Biochemist: The target is an anti-sigma factor antagonist from Alteromonadaceae, possibly one domain of it: MKISTQALPQNELLISIEGEFDALGCQSTKNEWDAISTQDNQLDIVLDLSATTFLDSSGVGAIVFLFKRIRAKRGSMKICGANGQPLELLDLLRVHRAIPITSSLHH

The starting binder is a nanobody: QVQLVESGGGLVQPGGRLRLSCAASGFTGDILRVQWYRQSPGTERELVAAIYIVDDGTDYGDSVKGRFTISRDNAKTTVYLEMNSLKPEDTATYYCSAFHDLTTYWGRGTQVTVSS

The two are predicted to dock like this:
């Protein structure tokens, strides 16, 4: 699992997850995820799951953790590019009711 | 060891109320969805109510909406089903279920009987 970050226009932070967003991936990237979740520089988050090949309960837990922290700071979060098994799991859990999910970064 | 234990079932008259409890233990990490299902003899299990980790969102089966309420405690280890205005058609075995690690876990069930 690889995490990448990129500043976007209008003070958005793009977070890209490549590979398996699972227990092992979360464990190996914990410090990175914690740093992203505690930063105050960009509070409008775009989580790009287009290169995410697998998602489990650990991955969803990490997403919910980030979402709660961003919302507590009055920021926003959306998910883009989810497909395959990750999208199916997010739909099963009704994540779209709290976190908007789109097919791409652009409308 | 993962375990789901239901309690609070029993015999009640029509118009009565019951509160079911589901105690969850042995799960590693957060439980993303907990739900109540029910089953009468000769039927498939039907969803009664669900509660999600994201914003404590809830879903209800059409036949129980407005009468039943799902909730959980502050420690998020116990999930409740408050059942009001009970009808004979609510008679069933009620099962607690948890979705965790892409697997659905089931309790043993608790019987609810609504009869005069």

How does it sit?

Structural biologist: Every structure and outcome here comes from computation, not from an assay. Numbering is sequential along each chain, with no antibody scheme. The binder's L32, R33, Y52, V54, F99 and L102 cover a largely hydrophobic patch that includes target F54, V60, L89, L92, L93 and V95. In CDR2, D55 forms a salt bridge with target R71, and D59 pairs with target R94 and R97. In CDR3, D101 hydrogen-bonds to target S57 but lies near the like-charged target D56.

Biochemist: Each trial is compared with the best design so far, the reference. What does L102I in CDR3 do?

Structural biologist: Computed binding goes down sharply. The leucine rests against target F54 and L89, whereas the isoleucine variant has no reliable predicted placement. Branching nearer the backbone may fit this loop poorly.

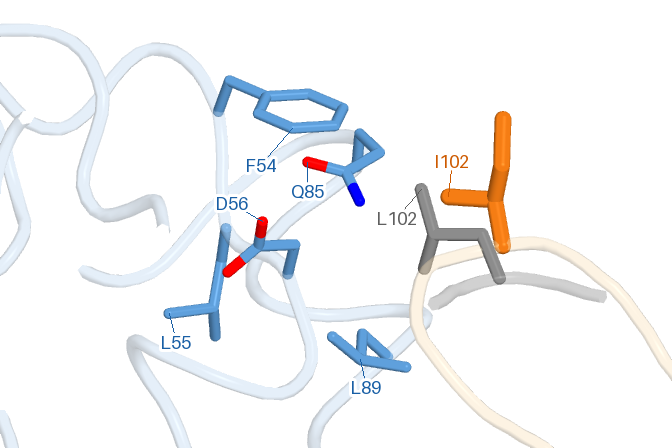
Binder L102I near target F54 and L89, with the old side chain gray, the new one orange and target residues blue. The close-ups each come from a single predicted structure, whose polar contacts are dashed; the text goes by what most predictions agree on, which may be fewer bonds.

Biochemist: What about L32F in CDR1 with V54Y in CDR2?

Structural biologist: The calculation strongly disfavors the pair. Binder L32 nestles among target S57, V60 and L93, and binder V54 meets target V95. With two aromatic rings there, the docking becomes uncertain, perhaps through crowding at either site.

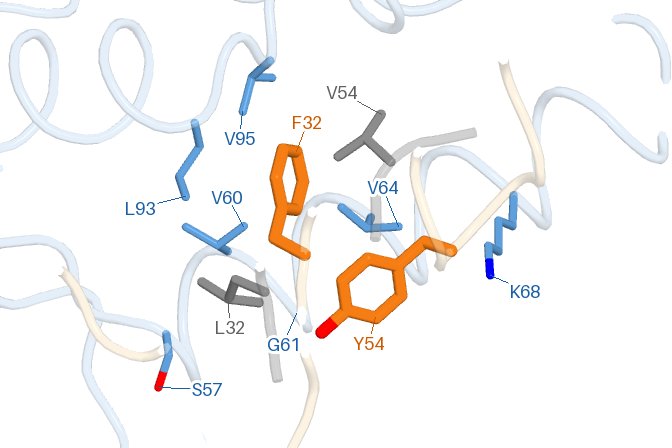
Binder L32F and V54Y with target S57, V60, L93 and V95.

Biochemist: And V54R alone?

Structural biologist: Computed binding falls steeply. No dependable complex emerges, and a long, charged side chain plausibly cannot replace valine's compact hydrophobic contact with target V95.

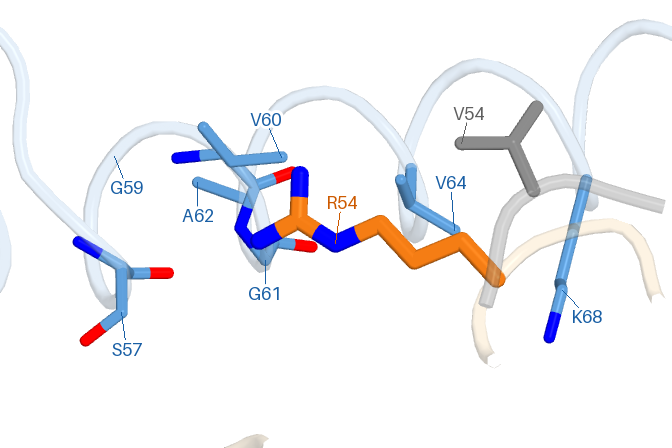
Binder V54R, overlaid on the reference pose, near target V60, V64 and K68.

Biochemist: How does G57Q in CDR2 fare?

Structural biologist: Computed binding goes up, and this becomes the reference. The glycine has no consistent contact, while glutamine lies against target R97. That added surface probably explains the gain.

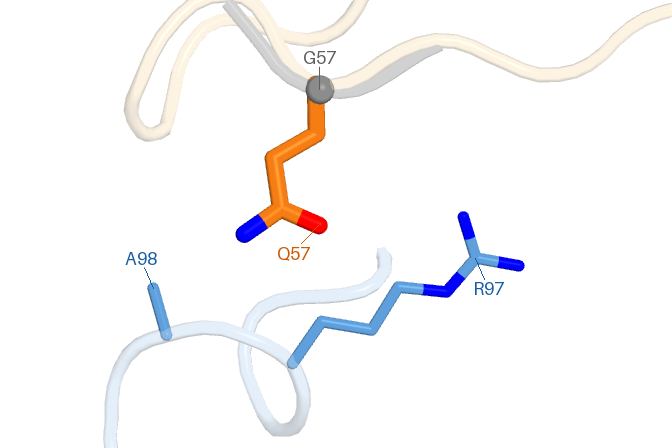
Binder G57Q beside target R97 and A98.

Biochemist: What happens with Y52W and D59I, both in CDR2?

Structural biologist: They are heavily disfavored by the calculation. In the reference, Y52 touches target L93 and R94 and hydrogen-bonds to the latter, while binder D59 pairs with target R94 and R97. The variant lacks both hydroxyl and carboxylate and cannot be placed reliably. Either loss could matter.

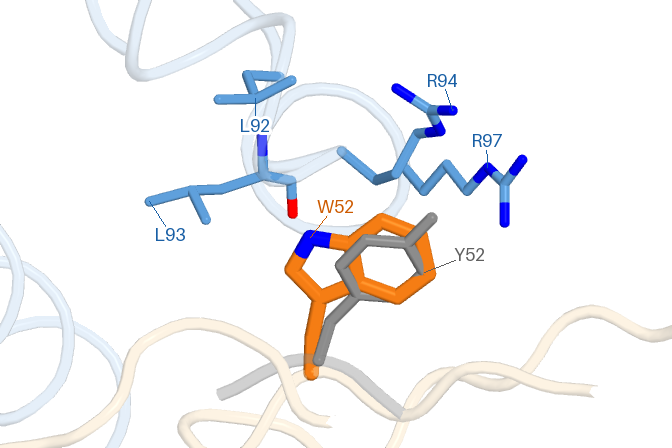
Binder Y52W, overlaid on the reference pose, near target L93 and R94.

Biochemist: And D59S with L102F?

Structural biologist: Computed binding drops a long way. Serine cannot keep the salt bridges to target R94 and R97, and phenylalanine adds bulk where leucine meets target F54 and L89. The pose is uncertain, and this trial cannot separate the two effects.

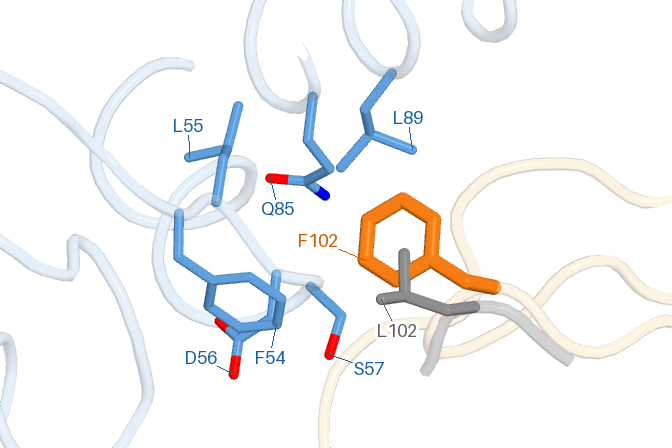
Binder L102F, overlaid on the reference pose, near target F54, D56 and L89.

Biochemist: What does L102F do by itself?

Structural biologist: Computed binding goes down, though less severely. The ring keeps target F54 but trades target L89 for D56, a poorer partner for a hydrophobic group. Binder D101 also comes close to that aspartate. The milder result suggests that D59S contributes to the previous drop.

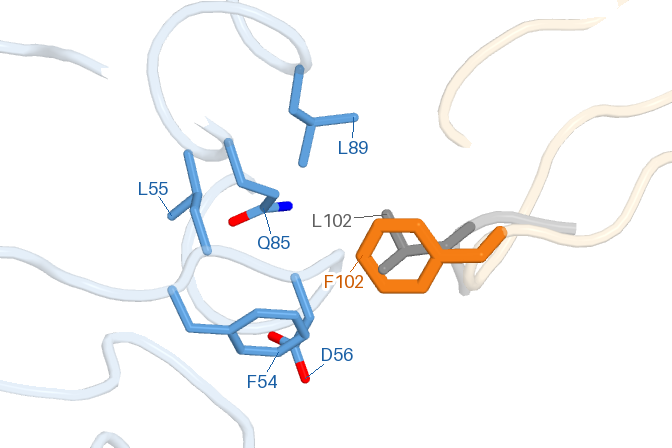
Binder L102F with target F54, D56 and L89.

Biochemist: How about Y52G with F99R in CDR3?

Structural biologist: The calculation disfavors this by a wide margin. Binder F99 lies across target L89, L92 and L93, an unlikely home for a charge, and glycine removes the ring that meets target L93 and R94. With both aromatics gone, no clear docking remains.

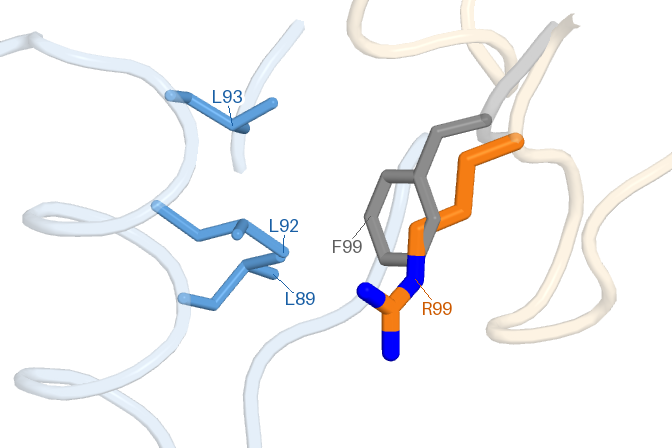
Binder F99R, overlaid on the reference pose, by target L89, L92 and L93.

Biochemist: And R33Q in CDR1 with Q57E?

Structural biologist: Computed binding goes far down. In the reference, R33 leans on target L92 and Q57 on target R97. Glutamate might seem a natural partner for that arginine, but the variant has no trustworthy pose, and the contacts don't explain why.

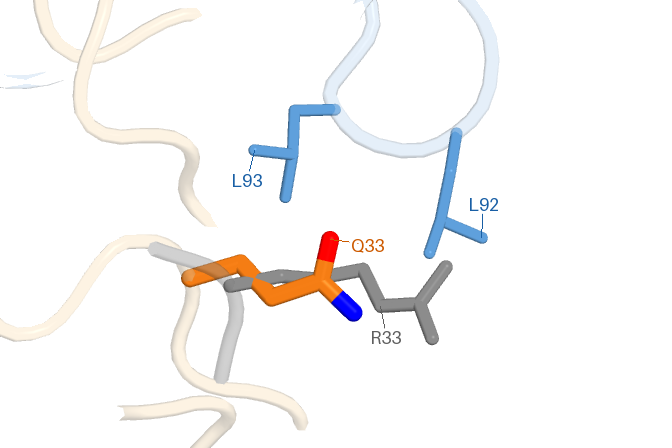
Binder R33Q near target L92 and L93.

Biochemist: What comes of R33M with Y52R?

Structural biologist: A large fall in computed binding. Methionine could plausibly keep the contact with target L92, but the new arginine replaces a ring lying against target R94. Repulsion may be why the placement becomes uncertain, though neither mutation is isolated.

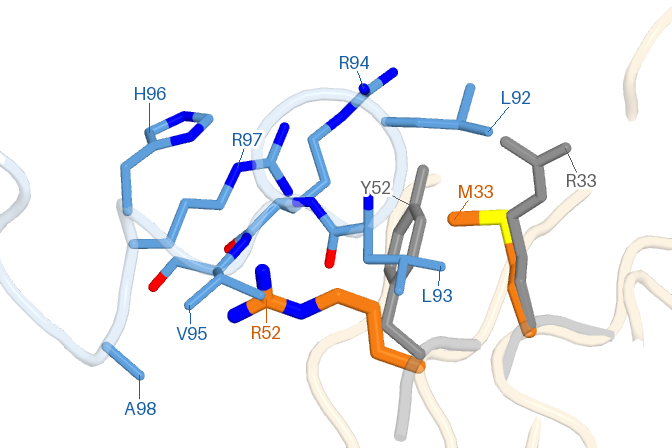
Binder Y52R and R33M, overlaid on the reference pose, near target L92, L93 and R94.

Biochemist: What about Q57W?

Structural biologist: It is strongly disfavored by the calculation. Tryptophan still touches target R97, but binder D59 loses its salt bridge there, binder D101 its hydrogen bond to target S57, and binder R33 its contact with target L92. Binder D101 also nears target D56. The bulky ring seems to shift the interface, at a cost outweighing the contact binder V54 gains with target V95.

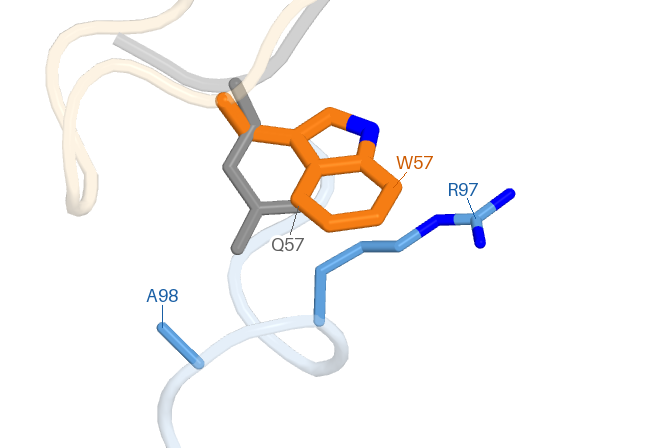
Binder Q57W beside target R97 and A98.

Biochemist: And T58S with D59S in CDR2?

Structural biologist: Computed binding drops sharply, with no convincing complex. Binder T58 only grazes target R97, so losing the aspartate's salt bridges to target R94 and R97 is the likelier cause.

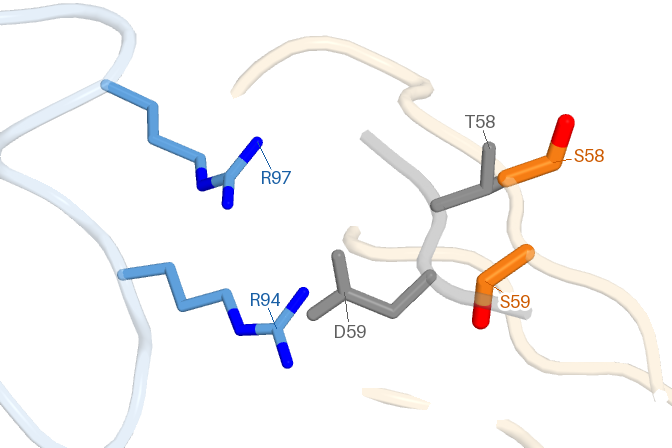
Binder D59S and T58S with target R94 and R97.

Biochemist: What do D30Y in CDR1 and H100Q in CDR3 do?

Structural biologist: The calculation favors them, and both join G57Q in the reference. Binder D30 has no stable partner, whereas tyrosine settles against target S57 and G61, where glycine may leave room for a ring. Binder Q100 touches target S57 more lightly than histidine does. Elsewhere, binder V54 and D55 gain contacts with target V95 and A98 respectively, while binder L102 leaves target F54 and L89. Neither mutation can take sole credit.

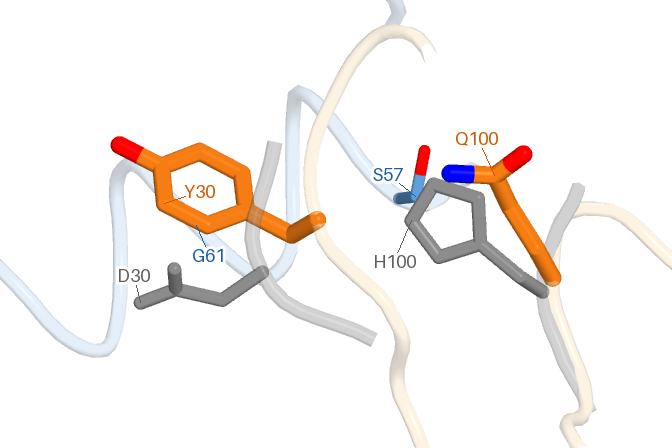
Binder D30Y and H100Q near target S57 and G61.

Biochemist: How do Q57F and D101R fare?

Structural biologist: Computed binding falls greatly. Arginine could relieve the repulsion from target D56, but it replaces an aspartate that hydrogen-bonds to both backbone and side chain of target S57. Phenylalanine, like tryptophan earlier, puts a ring where glutamine meets target R97. Either might explain the unresolved docking.

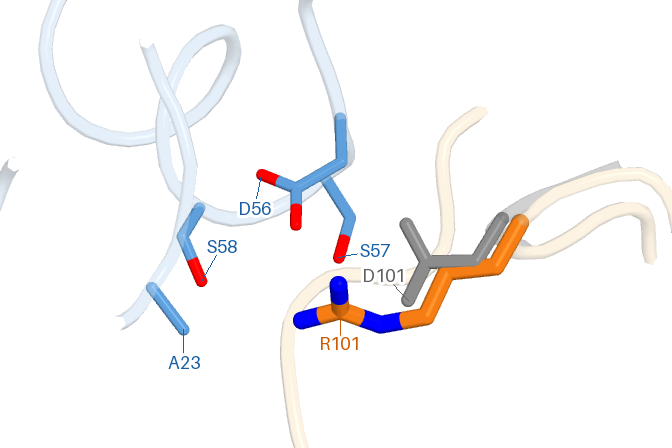
Binder D101R, overlaid on the reference pose, near target D56 and S57.

Biochemist: And L32V with F99M?

Structural biologist: The calculation heavily disfavors them, and the pose is uncertain. Both stay hydrophobic, but valine has less reach toward target S57, V60 and L93, and methionine lacks the flat face that covers target L89, L92 and L93. Shape appears to matter at one or both positions.

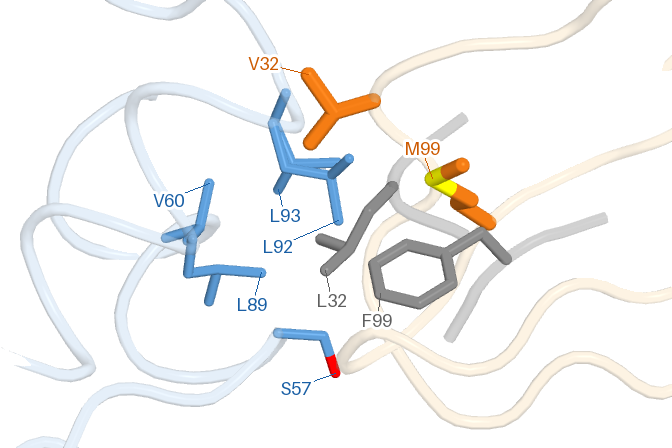
Binder L32V and F99M with target V60, L89, L92 and L93.

Biochemist: What about R33M with L102D?

Structural biologist: Computed binding rises, so both enter the reference. Binder R33 by now only brushes target L92 and L93, and methionine brushes just the latter. Neither residue at binder position 102 makes a lasting contact, and binder F99 loses target L93, so the contacts don't explain the gain. A more negative binder might suit this arginine-rich site.

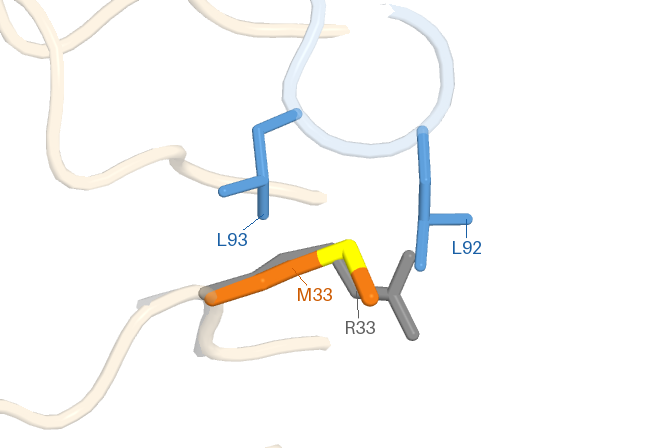
Binder R33M near target L92 and L93.

Biochemist: What does Y52W do on its own?

Structural biologist: Computed binding goes down steeply. Tyrosine fits against target L93 and R94 and hydrogen-bonds to the arginine, while tryptophan leaves no reliable placement. Its larger ring, its missing hydroxyl or both could be responsible.

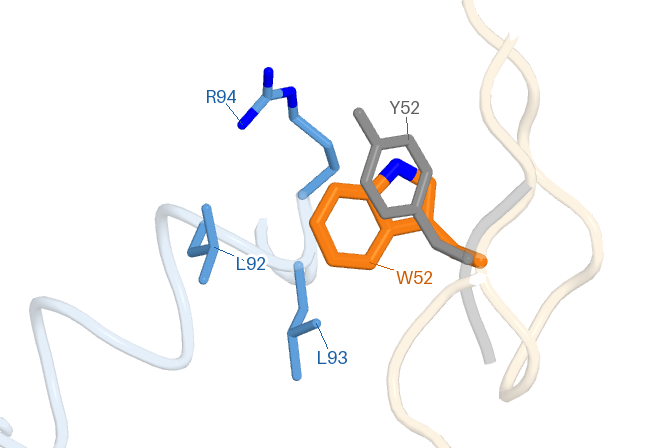
Binder Y52W, overlaid on the reference pose, by target L92, L93 and R94.

Biochemist: And Y52Q with D101S?

Structural biologist: This pair is strongly disfavored by the calculation. Glutamine touches target L93 and hydrogen-bonds to its backbone but gives up target R94. Serine sits against target D56 without charge repulsion, yet loses the hydrogen bonds to target S57. Binder L32 and F99 gain target L89, but CDR2 loses contacts with target V95 and A98 and a backbone hydrogen bond with target R97. Binder K76 also approaches the like-charged target K68. The losses apparently dominate.

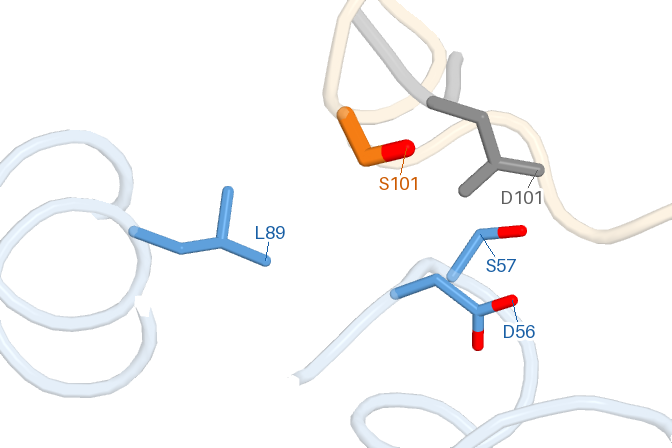
Binder D101S near target D56, S57 and L89.

Biochemist: Which design comes out best overall?

Structural biologist: The one carrying D30Y, R33M, G57Q, H100Q and L102D, with computed binding far above the start and a confidently predicted interface: QVQLVESGGGLVQPGGRLRLSCAASGFTGYILMVQWYRQSPGTERELVAAIYIVDDQTDYGDSVKGRFTISRDNAKTTVYLEMNSLKPEDTATYYCSAFQDDTTYWGRGTQVTVSS

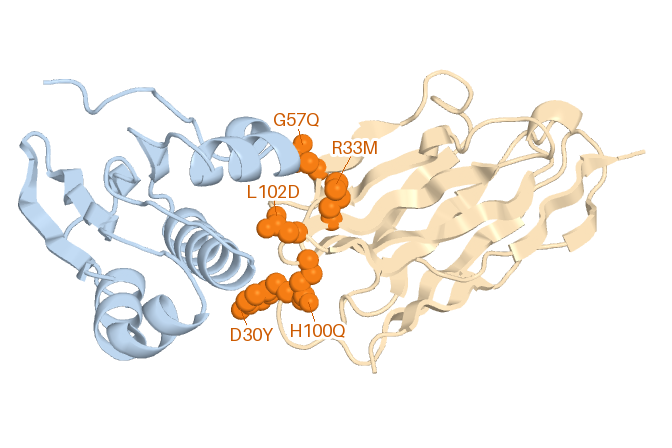
The whole final complex, with the target pale blue, the binder pale orange and side chains that differ from the start as orange spheres.

Biochemist: So what does this target want from a binder?

Structural biologist: The predictions favor closely fitted hydrophobic side chains on the target's helices: binder L32 on target V60 and L93, binder V54 on target V95, and binder F99 on target L92. Binder Y52 supplies both a ring and a hydrogen bond at target L93 and R94.

Around that patch, they favor acids facing arginines, with binder D55 at target R71 and binder D59 at target R94 and R97. Binder Q57 and a backbone hydrogen bond involving binder T58 also engage target R97. Target S57 takes packing from binder Y30 and hydrogen bonds from binder D101, despite the neighboring negative charge.

The calculation disfavors tryptophan at binder positions 52 and 57 and arginine at 54. It also disfavors every variant replacing binder L32, D59, F99 or D101, though that evidence comes only from paired mutations.